The surface this antibody Fv covers on the GGDEF domain of the Escherichia coli diguanylate cyclase DgcM mixes two kinds of chemistry. Aromatic and aliphatic side chains form a hydrophobic patch, while nearby loops and helices present acidic groups. All structures here are computed, and each change in binding is a model's judgment of the interface, not a measurement.

The target sequence is: QDYSLLLIDTDRFKHINDLYGHSKGDEVLCALARTLESCARKGDLVFRWGGEEFVLLLPRTPLDTALSLAETIRVSVAKVSISGLPRFTVSIGVAHHEGNESIDELFKRVDDALYRAKNDGRNRVLAA

The starting binder is: VH: QVQLQQSGPRLVRPSQTLSLTCAISGDSINKPGSSNSWIRQSPSRGLEWLGRTIRRSRGRNDYAVSVKSRITVNPDTSRNQFTLQLNSVTPEDTALYYCAREVLTLVGYQRIQSGYWGQGTLVTVSS VL: QSALTQPASVSGSPGQSITISCTGTSSDIGSSRNVNWYQQHPDKAPKVLLYEVNKRPSGVSSRFSGSKSGNTASLTISGLQAEDQADYHCSSDAGSTYTVFGGGTKLTVL

Binder residues carry H: for the heavy chain or L: for the light chain, and target residues have no prefix. Numbering runs sequentially along each chain and follows no antibody scheme.

At the start, CDR-H3 lies over Leu45, Phe47, Trp49, Leu57, Ile103 and Phe107. Arginines in CDR-H2 pair with Glu52, Glu53 and Asp111, CDR-H1 reaches Trp49 and Asp104, and the light chain meets His22 and Asp26. Each candidate is built on the running best, initially this design.

The first candidate has proline in place of H:Arg111, glutamate in place of L:Asn34 and threonine in place of L:Ala94, and the prediction is a large regression. H:Arg111 had rested against Phe47 and Trp49 and hydrogen-bonded to the Arg48 backbone, while neither light-chain residue had a steady contact. The new complex cannot be placed reliably, so this candidate alone cannot assign blame.

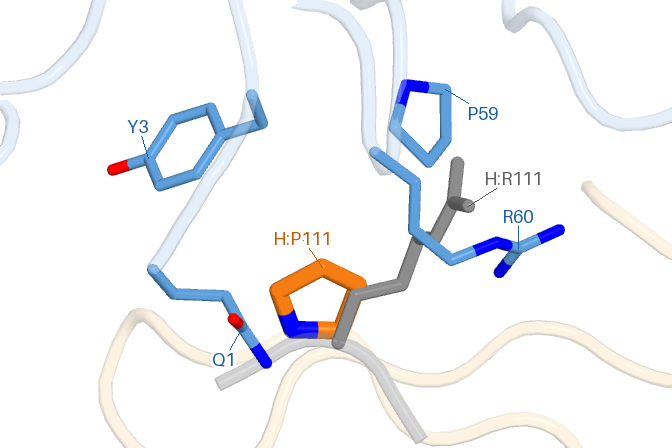
Proline in place of H:Arg111 near Gln1, Tyr3, Pro59 and Arg60, with the old binder overlaid on the new pose, the old side chain gray, the new one orange and target residues blue. In every panel, a dashed line is a polar contact in that particular model; the text follows the consensus of the predictions, so the two can differ.

With tyrosine in place of L:Arg33, the binder is expected to bind far less tightly. This CDR-L1 arginine formed a salt bridge with Asp26, which a neutral ring cannot reproduce. The lost charge is a plausible cause, though the resulting pose is too uncertain to confirm it.

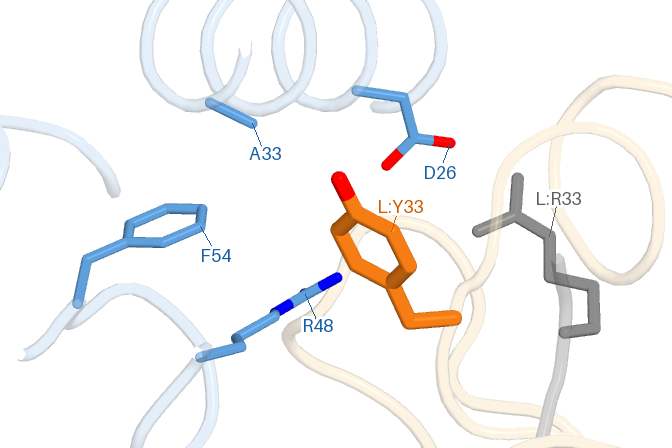
Tyrosine in place of L:Arg33, with Asp26, Ala33, Arg48 and Phe54.

The predicted effect of tyrosine in place of H:Arg55, phenylalanine in place of H:Leu106 and glycine in place of L:Ser96 is negative. In a different pose, H:Tyr55 leans on Trp49 and gives up salt bridges to Glu53 and Asp111. H:Phe106 stays on the hydrophobic patch, exchanging Trp49 for Leu57, and the L:Gly96 backbone hydrogen-bonds to Arg48. The lost charge pairs may outweigh the gains, but the effects cannot be separated.

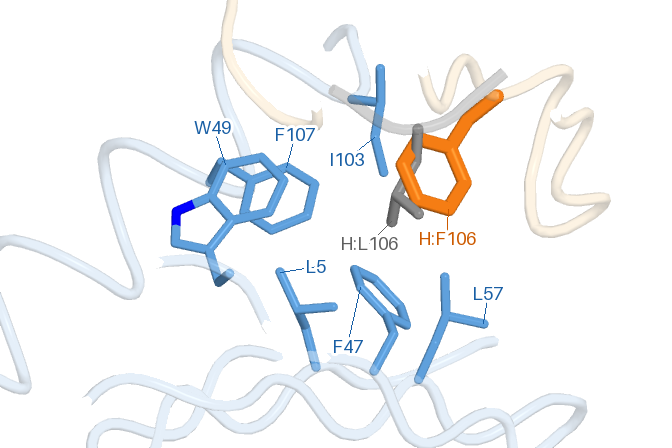
Phenylalanine in place of H:Leu106, among Phe47, Trp49, Leu57, Ile103 and Phe107.

Once tyrosine is introduced in place of H:Arg56, the modelled binder becomes much weaker. The arginine bridged Glu53 and Asp111, whereas the tyrosine finds no steady partner. The pose shifts, and L:Thr97 loses its hydrogen bond to His22. A long, positive side chain seems well suited to these two carboxylates.

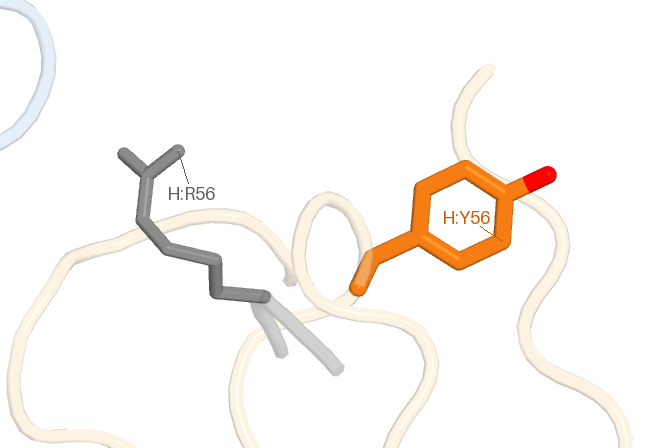
Tyrosine in place of H:Arg56, with the old binder overlaid on the new pose.

Tryptophan in place of H:Gly33 is a predicted regression from the running best. The glycine only grazed Trp49 and Glu53, while the indole contacts Leu7, Trp49, Phe107 and Asp111 and hydrogen-bonds to Glu53. However, the binder shifts and L:Thr97 leaves His22. Local packing can apparently come at the expense of fit elsewhere.

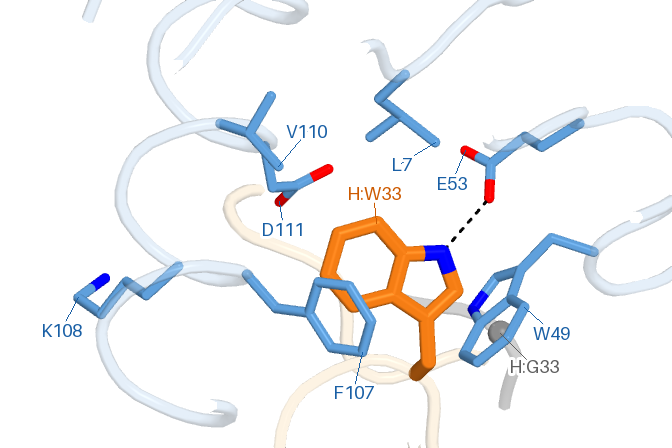
Tryptophan in place of H:Gly33, with Leu7, Trp49, Glu53, Phe107 and Asp111.

Given glutamate in place of L:Asn34 and threonine in place of L:Ala94, the binder is expected to bind more tightly, and both are carried forward. The contacts hardly explain this: L:Glu34 has no steady partner, and L:Thr94 merely brushes Asp26. Since the first candidate differs only by its proline at H:111, that proline accounts for the earlier regression in this background.

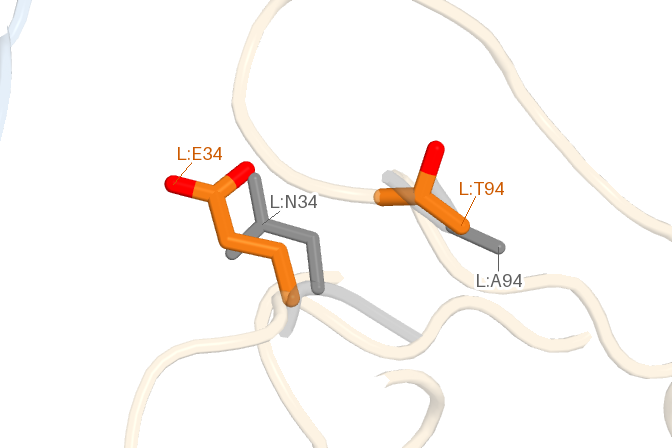
Glutamate in place of L:Asn34 and threonine in place of L:Ala94.

The computed effect of phenylalanine in place of H:Tyr109 is slightly positive, and the substitution is kept. The CDR-H3 ring retains Leu45 and Leu57 and adds Tyr3. Removing a hydroxyl probably suits these largely nonpolar strand residues.

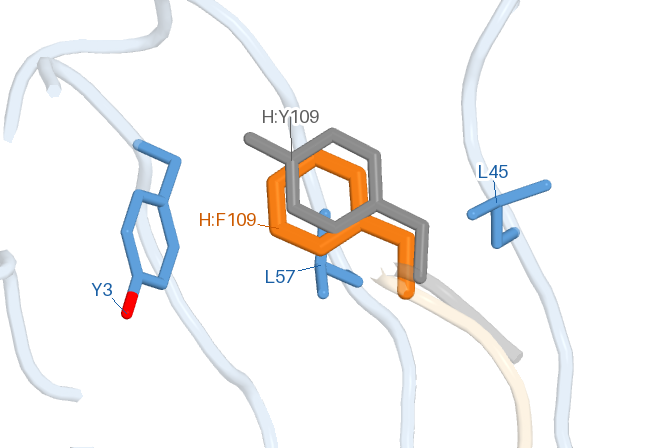
Phenylalanine in place of H:Tyr109, beside Tyr3, Leu45 and Leu57.

Once it has phenylalanine in place of H:Leu104, proline in place of H:Arg111 and glycine in place of L:Ser96, the design becomes a tighter binder in the prediction, and all three join the running best. H:Phe104 spans Phe47, Trp49 and Phe107, where leucine reached only Trp49. H:Pro111 keeps just the Phe47 contact. L:Ser96 had touched Phe13 and hydrogen-bonded to Arg48, and the glycine now bonds through its backbone to Asp26 and Arg48. The pose shifts, and H:Arg55 loses its bridge to Glu53.

No single substitution can take the credit. The larger ring may cover aromatic surface that the arginine vacates, which would explain why the proline is tolerated this time.

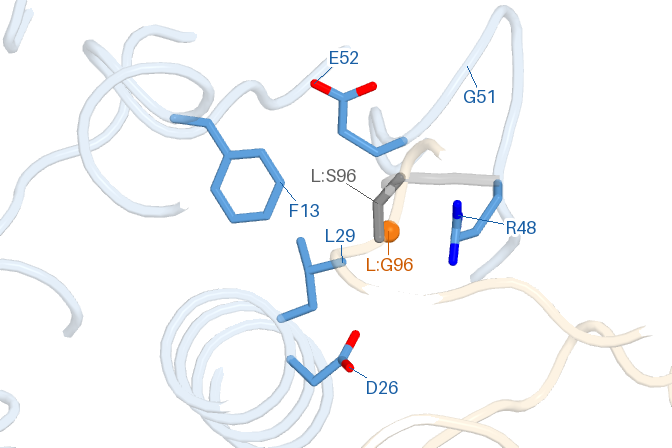
Glycine in place of L:Ser96, with Phe13, Asp26, Leu29 and Arg48.

Tryptophan in place of H:Leu106 with tyrosine in place of L:Gly96 is modelled as a steep regression. The leucine lay against Leu57 and Ile103, and the glycine backbone held Asp26 and Arg48. Either bulky replacement could crowd its site, but no dependable pose emerges to show which.

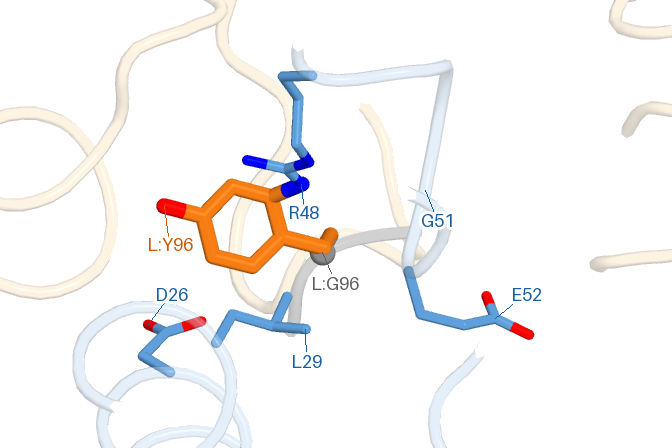
Tyrosine in place of L:Gly96, with Asp26, Leu29, Arg48, Gly51 and Glu52.

With asparagine in place of L:Ser27, the binder is predicted to hold the target less tightly. The asparagine preserves the serine's contact with Ser23 and adds a hydrogen bond to that residue's backbone. Elsewhere, the bonds from H:Ser57 to Asp112 and from L:Gly96 to Arg48 disappear, perhaps costing more than the new bond supplies.

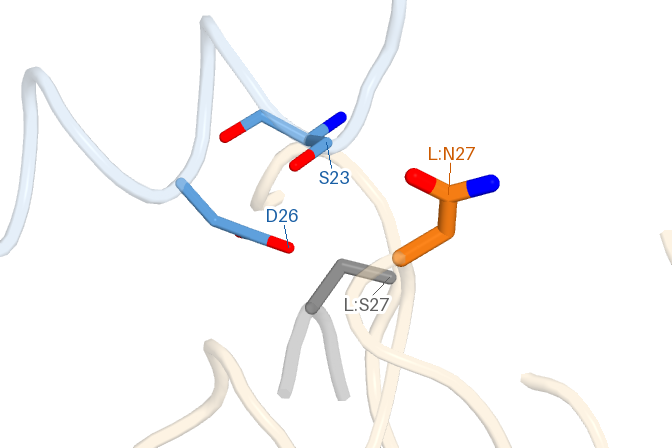
Asparagine in place of L:Ser27, beside Ser23 and Asp26.

The predicted effect of phenylalanine in place of H:Pro32, methionine in place of H:Leu106 and serine in place of L:Gly96 is strongly negative. The proline had nestled against Trp49, Asp104 and Lys108, and the other two positions also held direct contacts. With three loops altered and no trustworthy pose, the cause remains open.

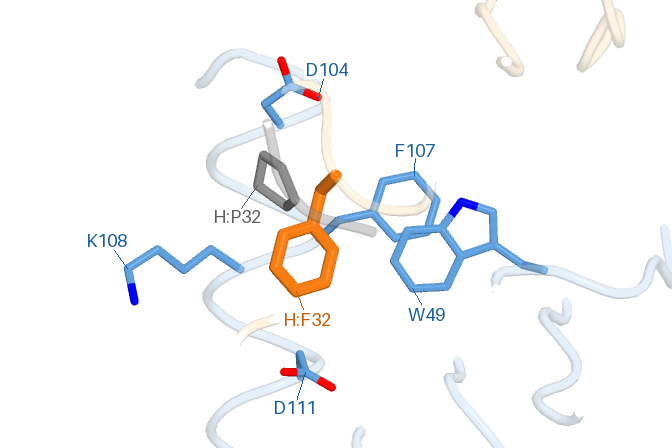
Phenylalanine in place of H:Pro32, with Trp49, Asp104, Phe107, Lys108 and Asp111.

Once lysine stands in place of L:Ser27 and threonine in place of L:Gly96, computed binding becomes far weaker. The original residues engaged Ser23, Asp26 and Arg48, and the new arrangement is uncertain. A branched side chain may hinder the close backbone approach that glycine allows, though the lysine could also be responsible.

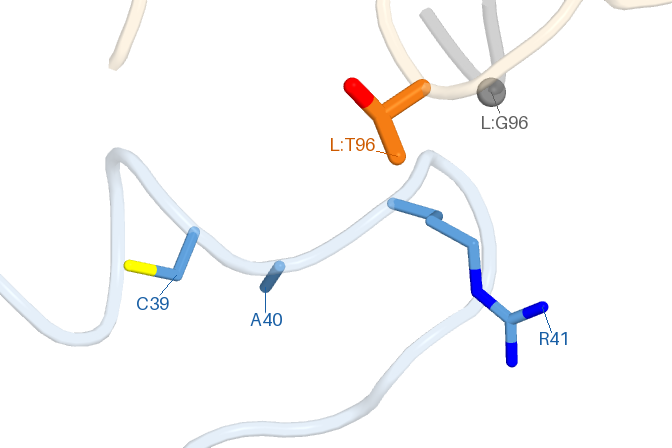
Threonine in place of L:Gly96 near Cys39, Ala40 and Arg41, with the old binder overlaid on the new pose.

Isoleucine in place of H:Phe104 is a large predicted step down from the running best. Isoleucine still meets Phe47 and Trp49 but no longer reaches Phe107, and CDR-H2 contacts rearrange. This single substitution suggests that hydrophobicity alone is insufficient, and that the reach and flat face of the ring matter.

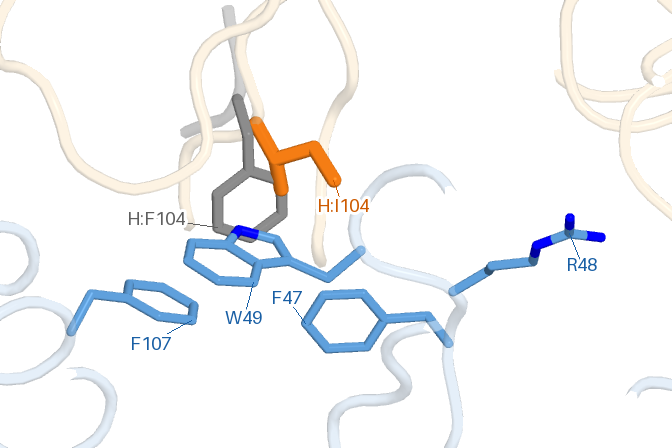
Isoleucine in place of H:Phe104, with Phe47, Arg48, Trp49 and Phe107.

Carrying leucine in place of H:Pro32 and alanine in place of H:Phe109, the binder is expected to bind much less tightly. The leucine keeps Trp49 and Lys108 but loses Asp104. The alanine scarcely reaches Leu45 and Leu57, where the ring had covered Gln1, Tyr3 and Leu57. Lost packing is a likely cause, and both substitutions may contribute.

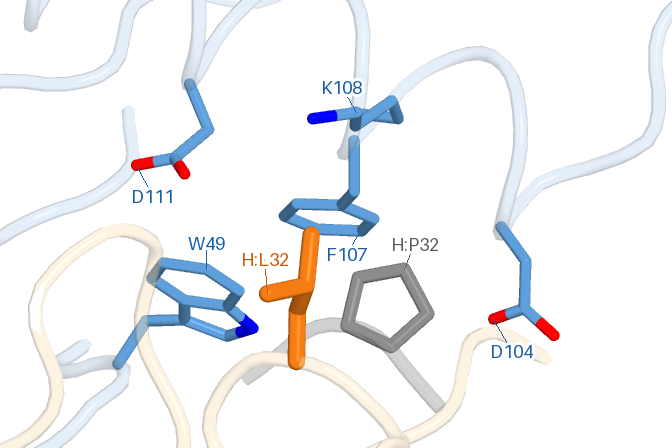
Leucine in place of H:Pro32, with Trp49, Asp104, Phe107, Lys108 and Asp111.

The modelled effect of serine in place of H:Arg52 is sharply negative. The arginine only skimmed Gly51 and Glu52, yet without it no reliable pose is found. Direct contacts do not explain so large a change. The arginine may support the loop's shape or attract the acidic surface from a distance.

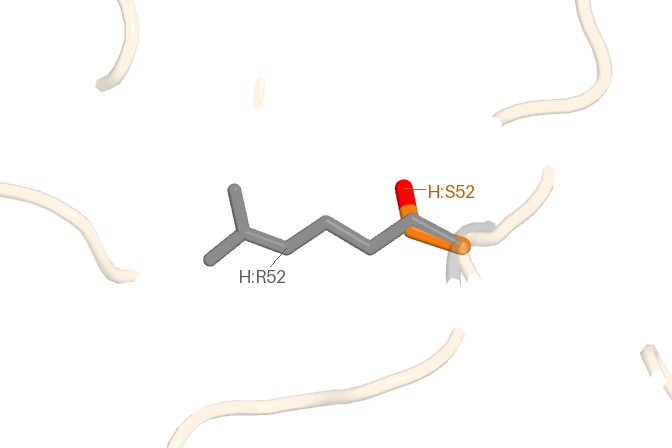
Serine in place of H:Arg52, with the old binder overlaid on the new pose.

Once glutamine is introduced in place of L:Glu34, predicted binding tightens, and this candidate becomes the running best. Both side chains make only glancing contact with Arg48, so the contacts offer no explanation. A neutral amide may be easier to accommodate at a site rich in acidic residues.

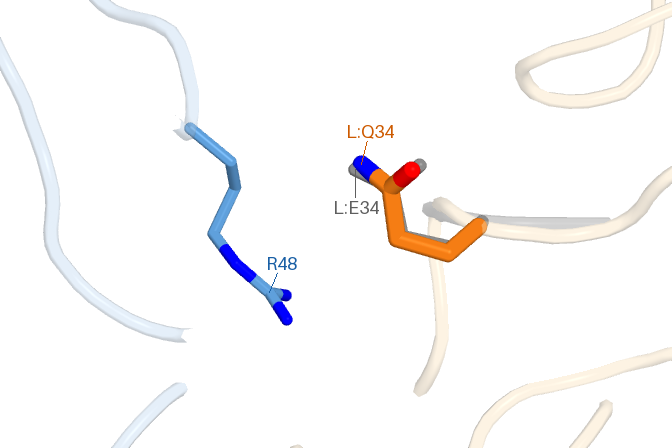
Glutamine in place of L:Glu34, near Arg48.

Serine in place of H:Pro32 is a computed regression. Serine hydrogen-bonds to Trp49 but gives up the proline's packing against Trp49, Asp104 and Lys108, and neighbouring H:Lys31 no longer rests against Asp104. The compact, rigid proline probably both fills this spot and steadies CDR-H1.

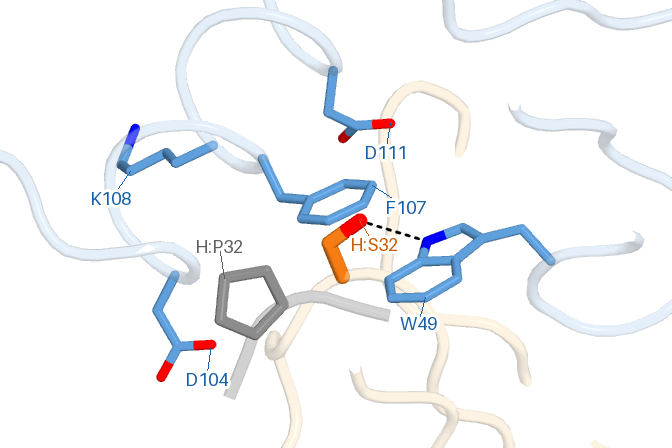
Serine in place of H:Pro32, with Trp49, Asp104, Phe107, Lys108 and Asp111.

With tryptophan in place of H:Arg58, the binder is predicted to bind far less tightly. The arginine lay on Tyr115, close to the like charge of Arg122. Tryptophan removes that apparent repulsion and contacts both Tyr115 and Lys118, but the pose shifts and H:Lys31 loses its salt bridge to Asp104. The wider rearrangement seems to outweigh any local relief.

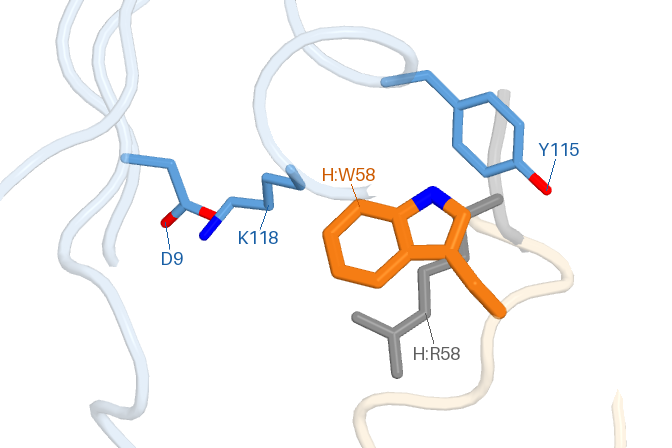
Tryptophan in place of H:Arg58, with Asp9, Tyr115 and Lys118.

The expected effect of phenylalanine in place of H:Gly33 and glutamine in place of H:Ile54 is strongly negative. The ring reaches Leu7, Trp49 and Phe107, where glycine made little contact, and the glutamine keeps the isoleucine's contact with Gly50 while bonding to its backbone. Again H:Lys31 loses Asp104, and H:Pro32 also comes off Trp49. As with tryptophan at H:33, bulk may displace the loop, although the glutamine's share is unknown.

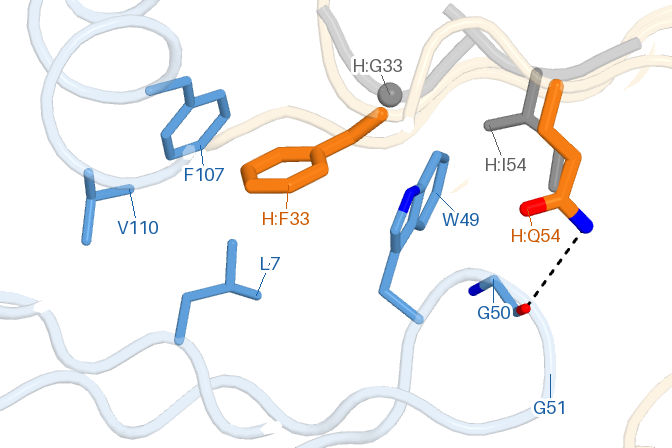
Phenylalanine in place of H:Gly33 and glutamine in place of H:Ile54, with Leu7, Trp49, Gly50 and Phe107.

The best design overall is the candidate that introduces L:Gln34, which also carries H:Phe104, H:Phe109, H:Pro111, L:Thr94 and L:Gly96. It is predicted to bind far better than the start, with a confidently modelled interface.

Its sequence is: VH: QVQLQQSGPRLVRPSQTLSLTCAISGDSINKPGSSNSWIRQSPSRGLEWLGRTIRRSRGRNDYAVSVKSRITVNPDTSRNQFTLQLNSVTPEDTALYYCAREVFTLVGFQPIQSGYWGQGTLVTVSS VL: QSALTQPASVSGSPGQSITISCTGTSSDIGSSRQVNWYQQHPDKAPKVLLYEVNKRPSGVSSRFSGSKSGNTASLTISGLQAEDQADYHCSSDTGGTYTVFGGGTKLTVL

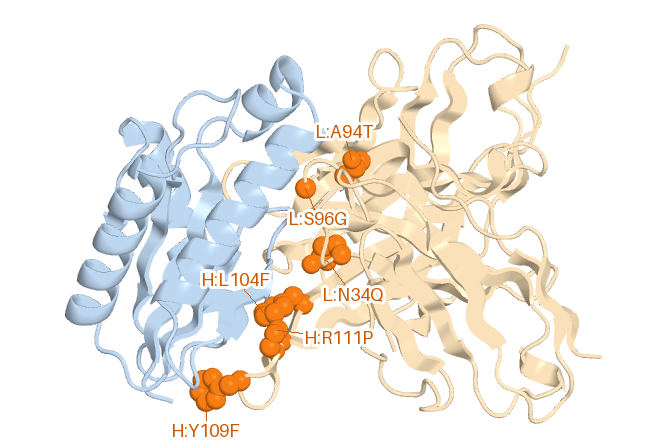
The whole final complex, with the target pale blue, the binder pale orange and side chains that differ from the start as orange spheres.

Against this target, the predictions favor a hydrophobic CDR-H3. Phenylalanine at H:104 spans Phe47, Trp49 and Phe107, leucine at H:106 meets Leu57 and Ile103, and phenylalanine, slightly preferred to tyrosine, covers Tyr3 and Leu57 from H:109. Proline at H:111 is accepted alongside H:Phe104 and L:Gly96 but is costly in the background lacking them.

Around that core, they favor positive residues facing the target's acids: H:Arg56 at Glu53 and Asp111, H:Arg60 at Glu52 and Glu53, H:Lys31 at Asp104, and L:Arg33, which ends up paired with Glu37. Arginine is also preferred to the replacements tried at H:52 and H:58, and glutamine to glutamate at L:34.

Where the loops approach closely, the predictions favor compact residues: proline at H:32, glycine at H:33, serine at L:27 and, on evidence from combined substitutions only, glycine at L:96, whose backbone bonds to Asp26 and Arg48. They disfavor trading interface arginines for aromatics, shrinking the CDR-H3 rings, and enlarging small residues to gain a local contact at the cost of established ones elsewhere.